# Mutations in a helical minibinder against an Ig-like domain-containing protein

The starting design was an 87-residue helical minibinder that lay against several loops and the neighboring strands of its target, an Ig-like domain-containing protein.

Target sequence: MAKTAKQRKRSMAGFVGANGGTPLAPENSAAPEVTGTAQVGEELTASAGTWTGRPAPSLSYQWNRDGEPISGATANTYEPIEDDVGSPLTVTVTAANWSGTAAETSDPTANVAAAA

Starting binder sequence: SNVFEELRDALKELAKEFPEKATFLLLLGNVIKSEDEMEDQLDETEAWIKNPKVSKKDRKVLKPVAKILRKGLKKYRKLKAKDDDDQ

Folding the sequences together gives this model.
């Protein structure tokens, strides 16, 4: 299923070079979303939303408790902990290419419930 | 330290020289996890450097990015060739 190194190399160079396209800073066209149960011990998943940009931007994640970054919570998933109980969670997705950077934050979850 | 860690470190140092591009440079270092990704990113970067619609200011960042990627790819391939010889 993976392309050979030669095929990948040829495809990338042909695409970008042949197009002569205009660089475009990242822009969000659909917000990130959090799914899952906001409860200690249950895994939440962030969708990245929809991003435009040329070249295609790279994405990063930051989970927030009451709008404050949770140190080290940078995966596209997060398992709430006891410190989260009573707080809503959001995820901020940052999109970057060499032309620019943009960020968008999800709507909040329900307040995190204690473990079952 | 492995080649990908060295790549991340080099991009982190470059980000100090171009603070306005730091988010891009740091994220680039975090997303490259394979030889194929290094090569694809190098090819893309070199194509953009040649694109007349890219500003002179942006070329100043892209050129050292390409150099870092090329050095990492060369080192990776040298280590891979040594492993094949050592069978």
């Amino acid at each position: 299923m993976a392309k050979t190194a030669k095929q990948r190399k040829r495809s990338m160079a042909g695409f970008v070079g042949a197009n002569g396209g205009t660089p475009l800073a990242p822009e969000n066209s659909a917000a990130p979303e959090v799914t899952g149960t906001a409860q200690v011990g249950e895994e939440l998943t962030a969708s990245a939303g929809t991003w435009t940009g040329r070249p295609a931007p790279s994405l990063s994640y930051q989970w927030n408790r009451d709008g404050e970054p949770i140190s080290g919570a940078t995966a596209n998933t997060y398992e709430p902990i006891e410190d989260d109980v009573g707080s809503p969670l959001t995820v901020t997705v940052t999109a970057a290419n060499w032309s620019g950077t943009a960020a968008e934050t999800s709507d909040p979850t329900a307040n995190v419930a204690a473990a079952a | 330290s492995n080649v990908f860690e060295e790549l991340r470190d080099a991009l982190k140092e470059l980000a100090k020289e171009f603070p306005e591009k730091a988010t891009f440079l740091l994220l680039l270092g975090n997303v490259i996890k394979s030889e194929d990704e290094m090569e694809d990113q190098l090819d893309e970067t070199e194509a953009w450097i040649k694109n007349p619609k890219v500003s002179k200011k942006d070329r100043k960042v892209l050129k050292p990015v390409a150099k870092i990627l090329r050095k990492g790819l060369k080192k990776y391939r040298k280590l891979k060739a040594k492993d094949d010889d050592d069978q």

All structures and all effects on binding were computed, and none was measured in an experiment.

The binder's second helix rested on the target's strands. Binder T23 touched target T101, binder L27 lay along target S58, L59 and S60, and binder V31 also met S58. From the same helix, F24 packed against target N97 and W98, while K21 hydrogen-bonded to the backbone of W98. This loop tryptophan was also contacted by binder V54 and, from the fourth helix, by D58 and L62.

On the binder's third helix, D40 touched target M12, E44 touched target P55, and W48 sat among target G21, T22, P23, R54, P55 and W98. In the binder loop that followed, N51 and K53 hydrogen-bonded to the backbone of target G21 and G20, respectively. Each mutant was compared with the incumbent, the best design up to that point, beginning with this one.

## E44F

The E44F variant was predicted to bind the target far less tightly than the incumbent. The glutamate on the binder's third helix had rested against target P55, but with phenylalanine there the binder could not be placed reliably. Aromatic rings often stack well on proline, so a nearby proline was evidently not enough. The site may have lacked room for a rigid ring or favored a charged tip. E44 was retained.

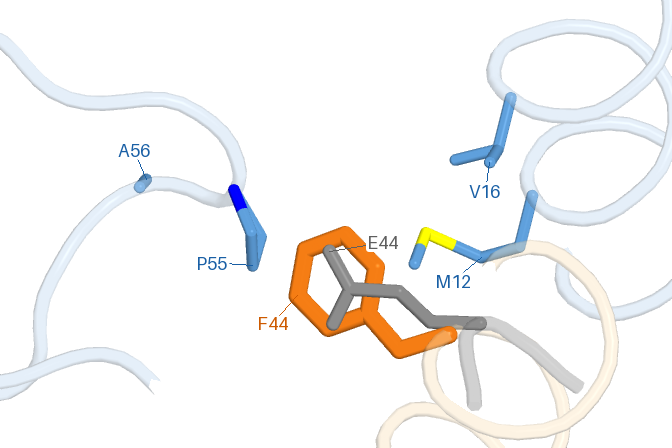
Binder E44F laid onto the earlier design's pose, with the old side chain in gray, the new one in orange, and target M12, V16, P55 and A56 in blue. Each close-up shows one of several predicted models, with close polar atoms joined by dashes; a bond that most other predictions lack is treated as absent in the text.

## F24M and D58Q

When F24M and D58Q were put into the binder, predicted affinity fell sharply. Binder F24 had contacted target N97 and W98, and binder D58 had met W98 from the fourth helix. The mutant, which exchanged a flat ring for a flexible chain and lengthened a polar residue, had no well-defined binding mode. Either mutation could have disturbed the fit around the tryptophan, and neither was kept.

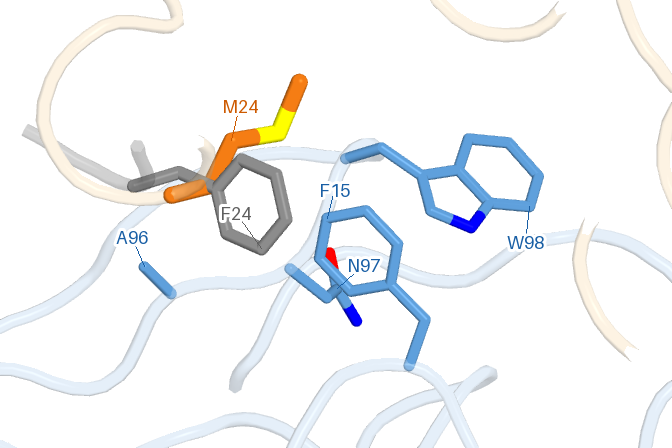
Binder F24M with target F15, A96, N97 and W98.

## V54E

The calculations indicated that V54E strongly disfavored complex formation. The valine in the binder loop had offered a small hydrophobic surface to target W98, and no dependable arrangement of the complex emerged once it was replaced. A carboxylate is costly to strip of water, which may have made it a poor neighbor for the indole ring at this position. The incumbent stood.

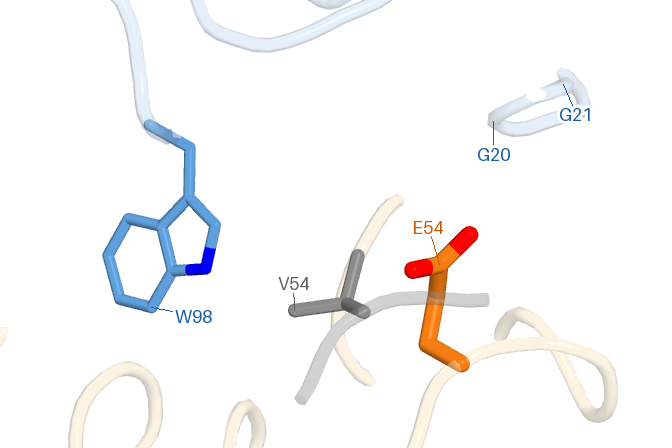
Binder V54E beside target G20, G21 and W98.

## D43Q and L62D

With D43Q and L62D in place, the binder was expected to bind much worse. D43, on its third helix, had made no consistent target contact, whereas L62, on its fourth, had lain against target W98. The mutant's position on the target was uncertain. Turning a hydrophobic contact into a charge made L62D the likelier cause, although it was not tested alone. Both mutations were dropped.

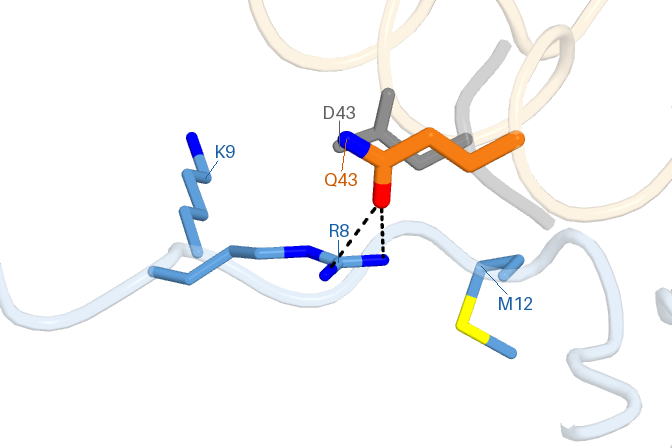
Binder D43Q with target R8, K9 and M12.

## D36E and E44D

The variant carrying D36E and E44D showed much poorer predicted binding. Binder D36 had only grazed target R8, and E36 found no lasting partner. Further along the third helix, the shortened D44 touched target F15 instead of P55. The binder shifted, losing the contacts of its L27 with target L59, its V31 with target S58 and its W48 with target T22. Both mutations preserved charge, which suggested that side-chain length mattered at one or both sites. The pair was discarded.

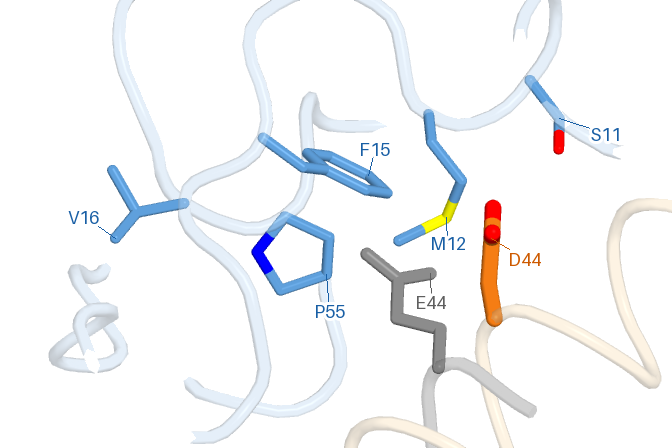
Binder E44D among target S11, M12, F15, V16 and P55.

## W48D

If W48D was made, modelled binding to the target was far poorer. The binder tryptophan had bridged separate target loops, touching G21, T22 and P23, then R54 and P55, and also W98. The aspartate mutant gave no trustworthy complex. A short, charged side chain probably could not replace the broad ring surface on which these target residues had rested, and W48 stayed.

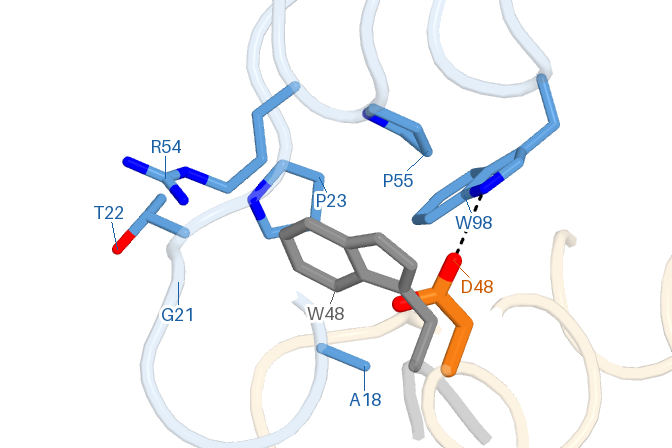
Binder W48D with target A18, G21, T22, P23, R54, P55 and W98.

## D58N

The D58N variant was predicted to bind more tightly than the incumbent. Binder residue 58, on the fourth helix, contacted target W98 both before and after, so the contacts alone did not explain the gain. Asparagine is nearly the same size as aspartate but is neutral, and it may have been easier to shield from water beside the indole. This mutant became the incumbent.

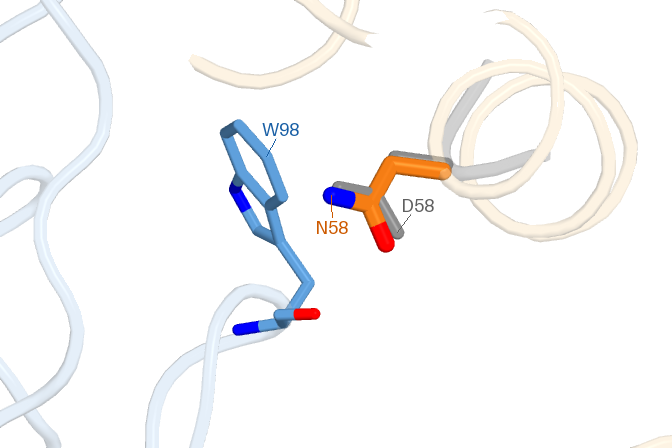
Binder D58N next to target W98.

## N58K

When N58K was introduced, computed affinity dropped steeply. The binder's asparagine had sat against target W98, while the lysine mutant could not be positioned with confidence. Lysine can interact favorably with an aromatic face, but only with suitable geometry. Taken with the gain from D58N, the result suggested that the site preferred a compact neutral group to a charge of either sign. N58 was kept.

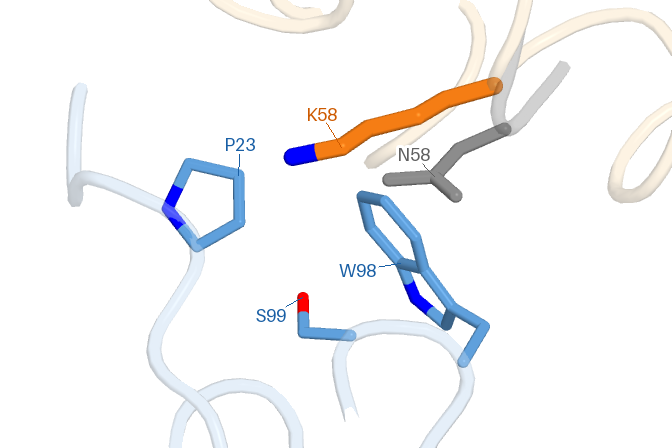
Binder N58K with target P23, W98 and S99.

## F24R

According to the calculations, F24R weighed heavily against complex formation. The arginine on the binder's second helix kept the phenylalanine's contacts with target N97 and W98, reached target A96 and hydrogen-bonded to target S58. The binder also moved, so that its L25 met target W98, its A47 met target N19, and its N51 bonded to the N19 backbone.

In exchange, binder W48 lost target G17, T22 and W98. The new contacts apparently did not compensate for unseating this tryptophan or for bringing a charge close to target W98. The mutation was not carried forward.

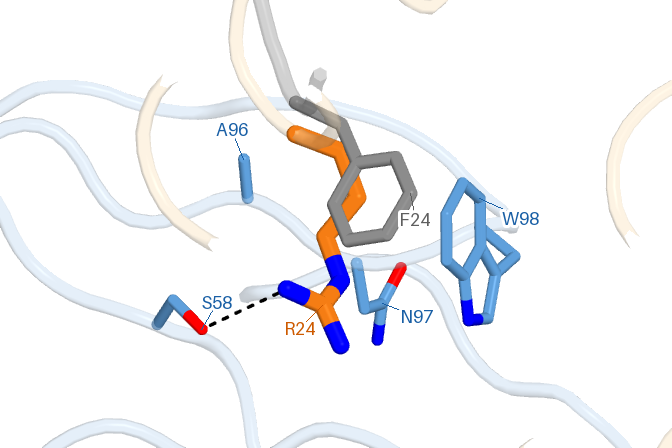
Binder F24R alongside target S58, A96, N97 and W98.

## K21R and L27Y

With K21R and L27Y on its second helix, the binder was predicted to bind far worse. Binder K21 had hydrogen-bonded to the backbone of target W98, and binder L27 had covered target S58, L59 and S60. No reliable placement was found for the mutant. Both replacements were bulkier and may have crowded the interface, but their effects could not be separated. The incumbent was unchanged.

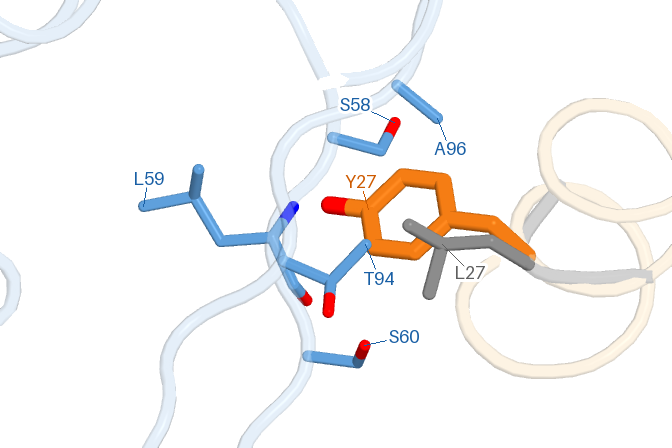
Binder L27Y laid onto the earlier design's pose, with target S58, L59, S60, T94 and A96.

## N51I

The N51I variant showed much weaker binding in the calculations. The asparagine in the binder loop had touched target G20 and hydrogen-bonded to the backbone of G21, whereas isoleucine simply rested against G21. Elsewhere, binder L27 gained target A96, and binder W48 gained target V16 while losing G17 and A18. A glycine-rich loop offers mainly backbone groups, which an amide side chain can hydrogen-bond to and a hydrocarbon cannot. That difference probably contributed to the loss, and N51 was retained.

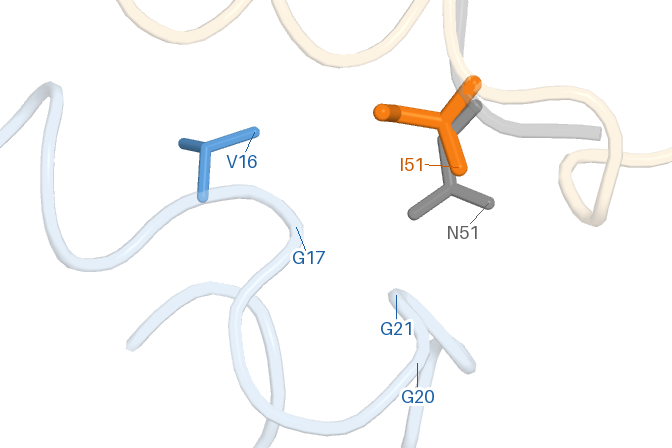
Binder N51I near target V16, G17, G20 and G21.

## L27F

Once L27F was made, binding was expected to be far poorer. Phenylalanine touched the same target strand residues as leucine, S58, L59 and S60, but binder E44 lost its contact with target P55. The larger ring may have altered how the helices sat on the target, although so small a change in contacts did not fully account for so large an effect. The mutant was set aside.

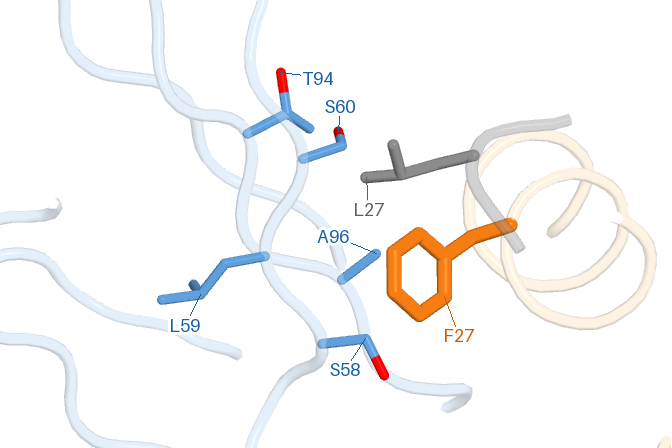
Binder L27F with target S58, L59, S60, T94 and A96.

## L27I

The L27I variant was computed to bind more tightly than the incumbent. Isoleucine preserved the contacts with target S58, L59 and S60 and added T94, while binder F24 gained target A96. Isoleucine has the same volume as leucine but branches closer to the backbone, so the benefit plausibly came from a closer match in shape to the strand surface. L27I joined D58N in the new incumbent.

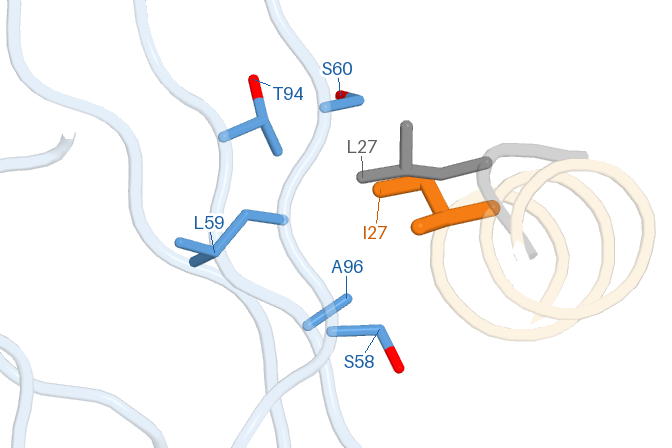
Binder L27I with target S58, L59, S60, T94 and A96.

## I27V and L62F

When I27V and L62F were put into the binder, predicted affinity fell by a wide margin. Binder I27 had spanned target S58, L59, S60 and T94, and binder L62 had adjoined target W98. The mutant's binding mode was left unresolved. Valine may have been too short for the strands, or phenylalanine too large beside the tryptophan, and the pair did not distinguish these explanations. Neither mutation was adopted.

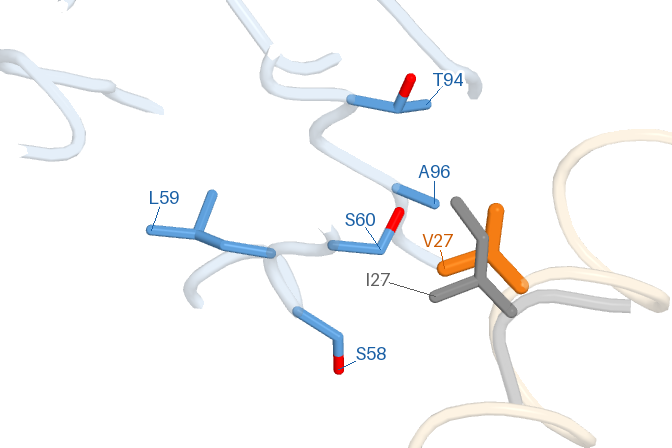
Binder I27V beside target S58, L59, S60, T94 and A96.

## N2M and F24W

The calculations indicated that N2M and F24W together favored complex formation. Binder residue 2, on the first helix, had no persistent target contact as either asparagine or methionine. Binder W24 met target A96, N97 and W98, just as the phenylalanine had. Its larger ring may have covered that patch more fully, but F24W was not tested alone, and an indirect contribution from N2M remained possible. Both mutations passed into the incumbent.

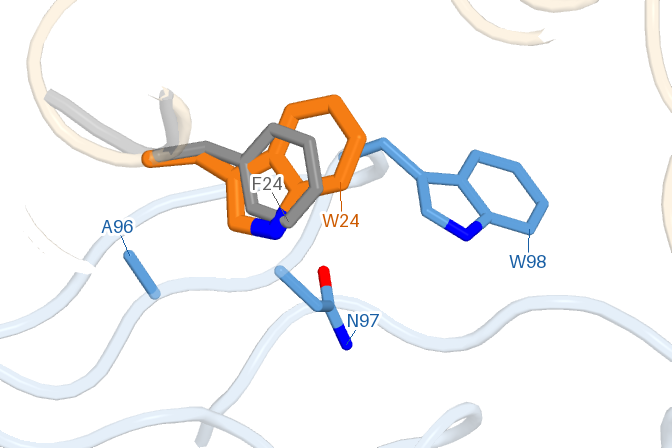
Binder F24W with target A96, N97 and W98.

## W48Y

With W48Y in place, the binder was expected to bind worse. Its tryptophan had contacted target G17, A18, P23, R54, P55 and W98, of which tyrosine kept only P55 and W98. Hydrogen bonds also disappeared from binder N51 to the backbone of target G17 and A18, and from binder K53 to that of target G20. The full indole therefore seemed to help hold the glycine-rich loop where the binder could bond to it, a role the smaller ring did not fill. W48 was kept.

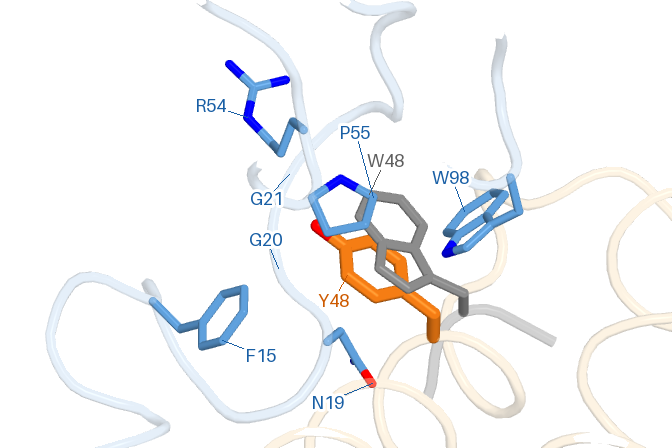
Binder W48Y among target F15, N19, G20, G21, R54, P55 and W98.

## A47E

The A47E variant showed essentially unchanged predicted binding. The alanine on the binder's third helix had only brushed target A18 and N19, and glutamate made a steadier contact with A18. The position probably lay at the rim of the interface, where a carboxylate could stay in water at little cost or benefit. The incumbent kept A47.

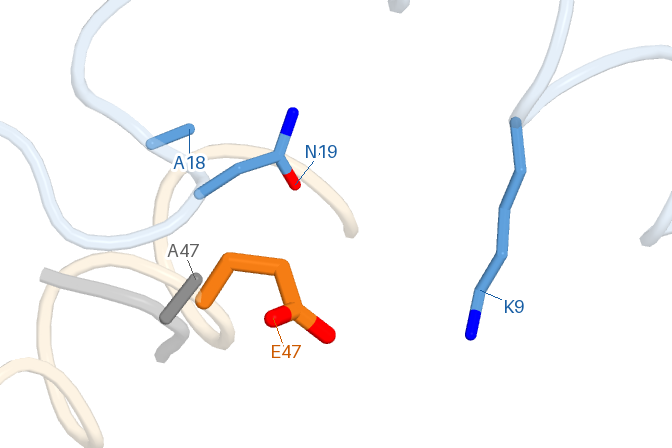
Binder A47E with target K9, A18 and N19.

## V54I

If V54I was made, modelled binding was comparable to that of the incumbent. Valine and isoleucine both contacted target W98 from the binder loop. Set against the large loss with glutamate, this suggested that hydrophobic character mattered more here than a small difference in size. With no clear gain, V54 remained.

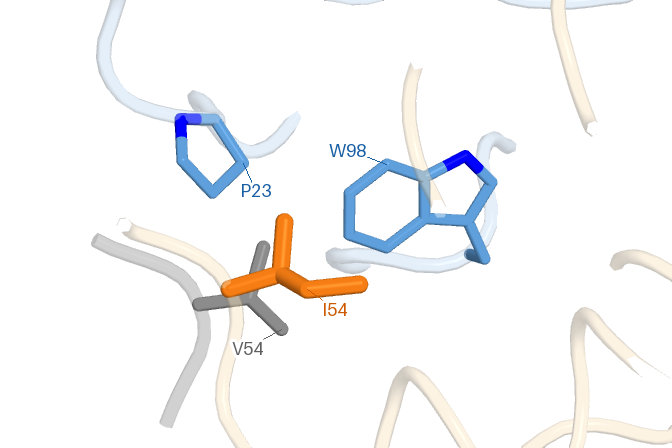
Binder V54I next to target P23 and W98.

## N58L

The N58L variant was predicted to bind far less tightly than the incumbent. Leucine still touched target W98, but binder I27 lost target L59, and binder N51 and K53 lost their hydrogen bonds to the backbone of target G17 and G20, respectively. Neutrality alone was thus not sufficient at this position. The smaller size or the polar amide of asparagine may have allowed a seating that leucine disturbed, and the mutation was rejected.

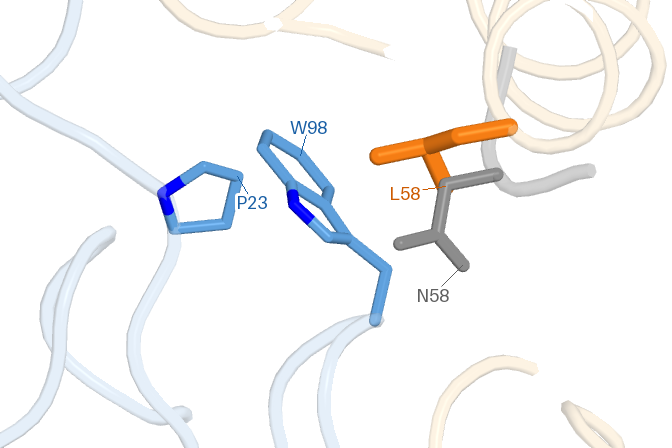
Binder N58L with target P23 and W98.

## The final design

The best design overall carried N2M, F24W, L27I and D58N. It was predicted to bind far better than the starting design, and its interface was modelled with confidence.

Final binder sequence: SMVFEELRDALKELAKEFPEKATWLLILGNVIKSEDEMEDQLDETEAWIKNPKVSKKNRKVLKPVAKILRKGLKKYRKLKAKDDDDQ

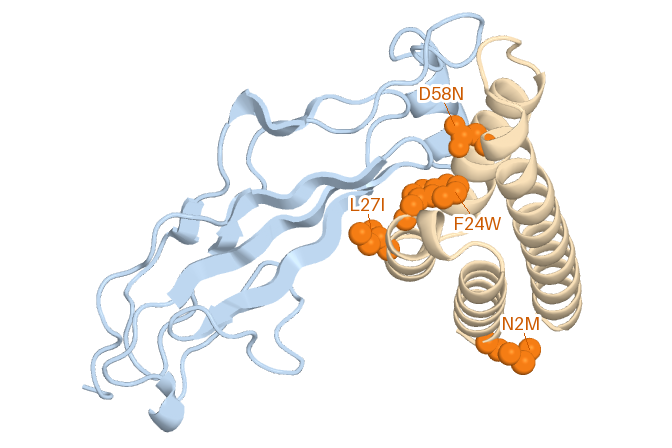
The whole final complex, with the target in pale blue, the binder in pale orange, and the side chains that differ from the start as orange spheres.

## What the predictions favored

The predictions favored a binder that surrounded target W98 with closely fitting, uncharged side chains, while binder K21 bonded to its backbone. Binder position 24 appeared to suit an aromatic ring, with tryptophan preferred in the company of N2M. Position 54 accepted valine or isoleucine, and position 58 did best with asparagine. Leucine remained at position 62, although its alternatives were tested only in pairs.

On the target's other loops, the favored arrangement was a tryptophan at binder position 48, reaching from the glycine-rich segment to P55 and W98, with binder N51 and K53 supplying hydrogen bonds to the target backbone. Glutamate at binder position 44 was retained against target P55. On the strands, isoleucine at binder position 27 gave the best modelled fit, with binder T23 resting nearby on target T101.

The calculations argued against charge at binder positions 24, 48, 54 and 58, phenylalanine at 27 or 44, a smaller ring at 48, and aliphatic replacements for the asparagines at 51 and 58. Added contacts were no guarantee of better predicted binding, particularly when binder W48 lost its own. The predictions instead favored modest adjustments of shape or charge that left the packing around target W98 and the hydrogen bonds to the glycine-rich loop intact.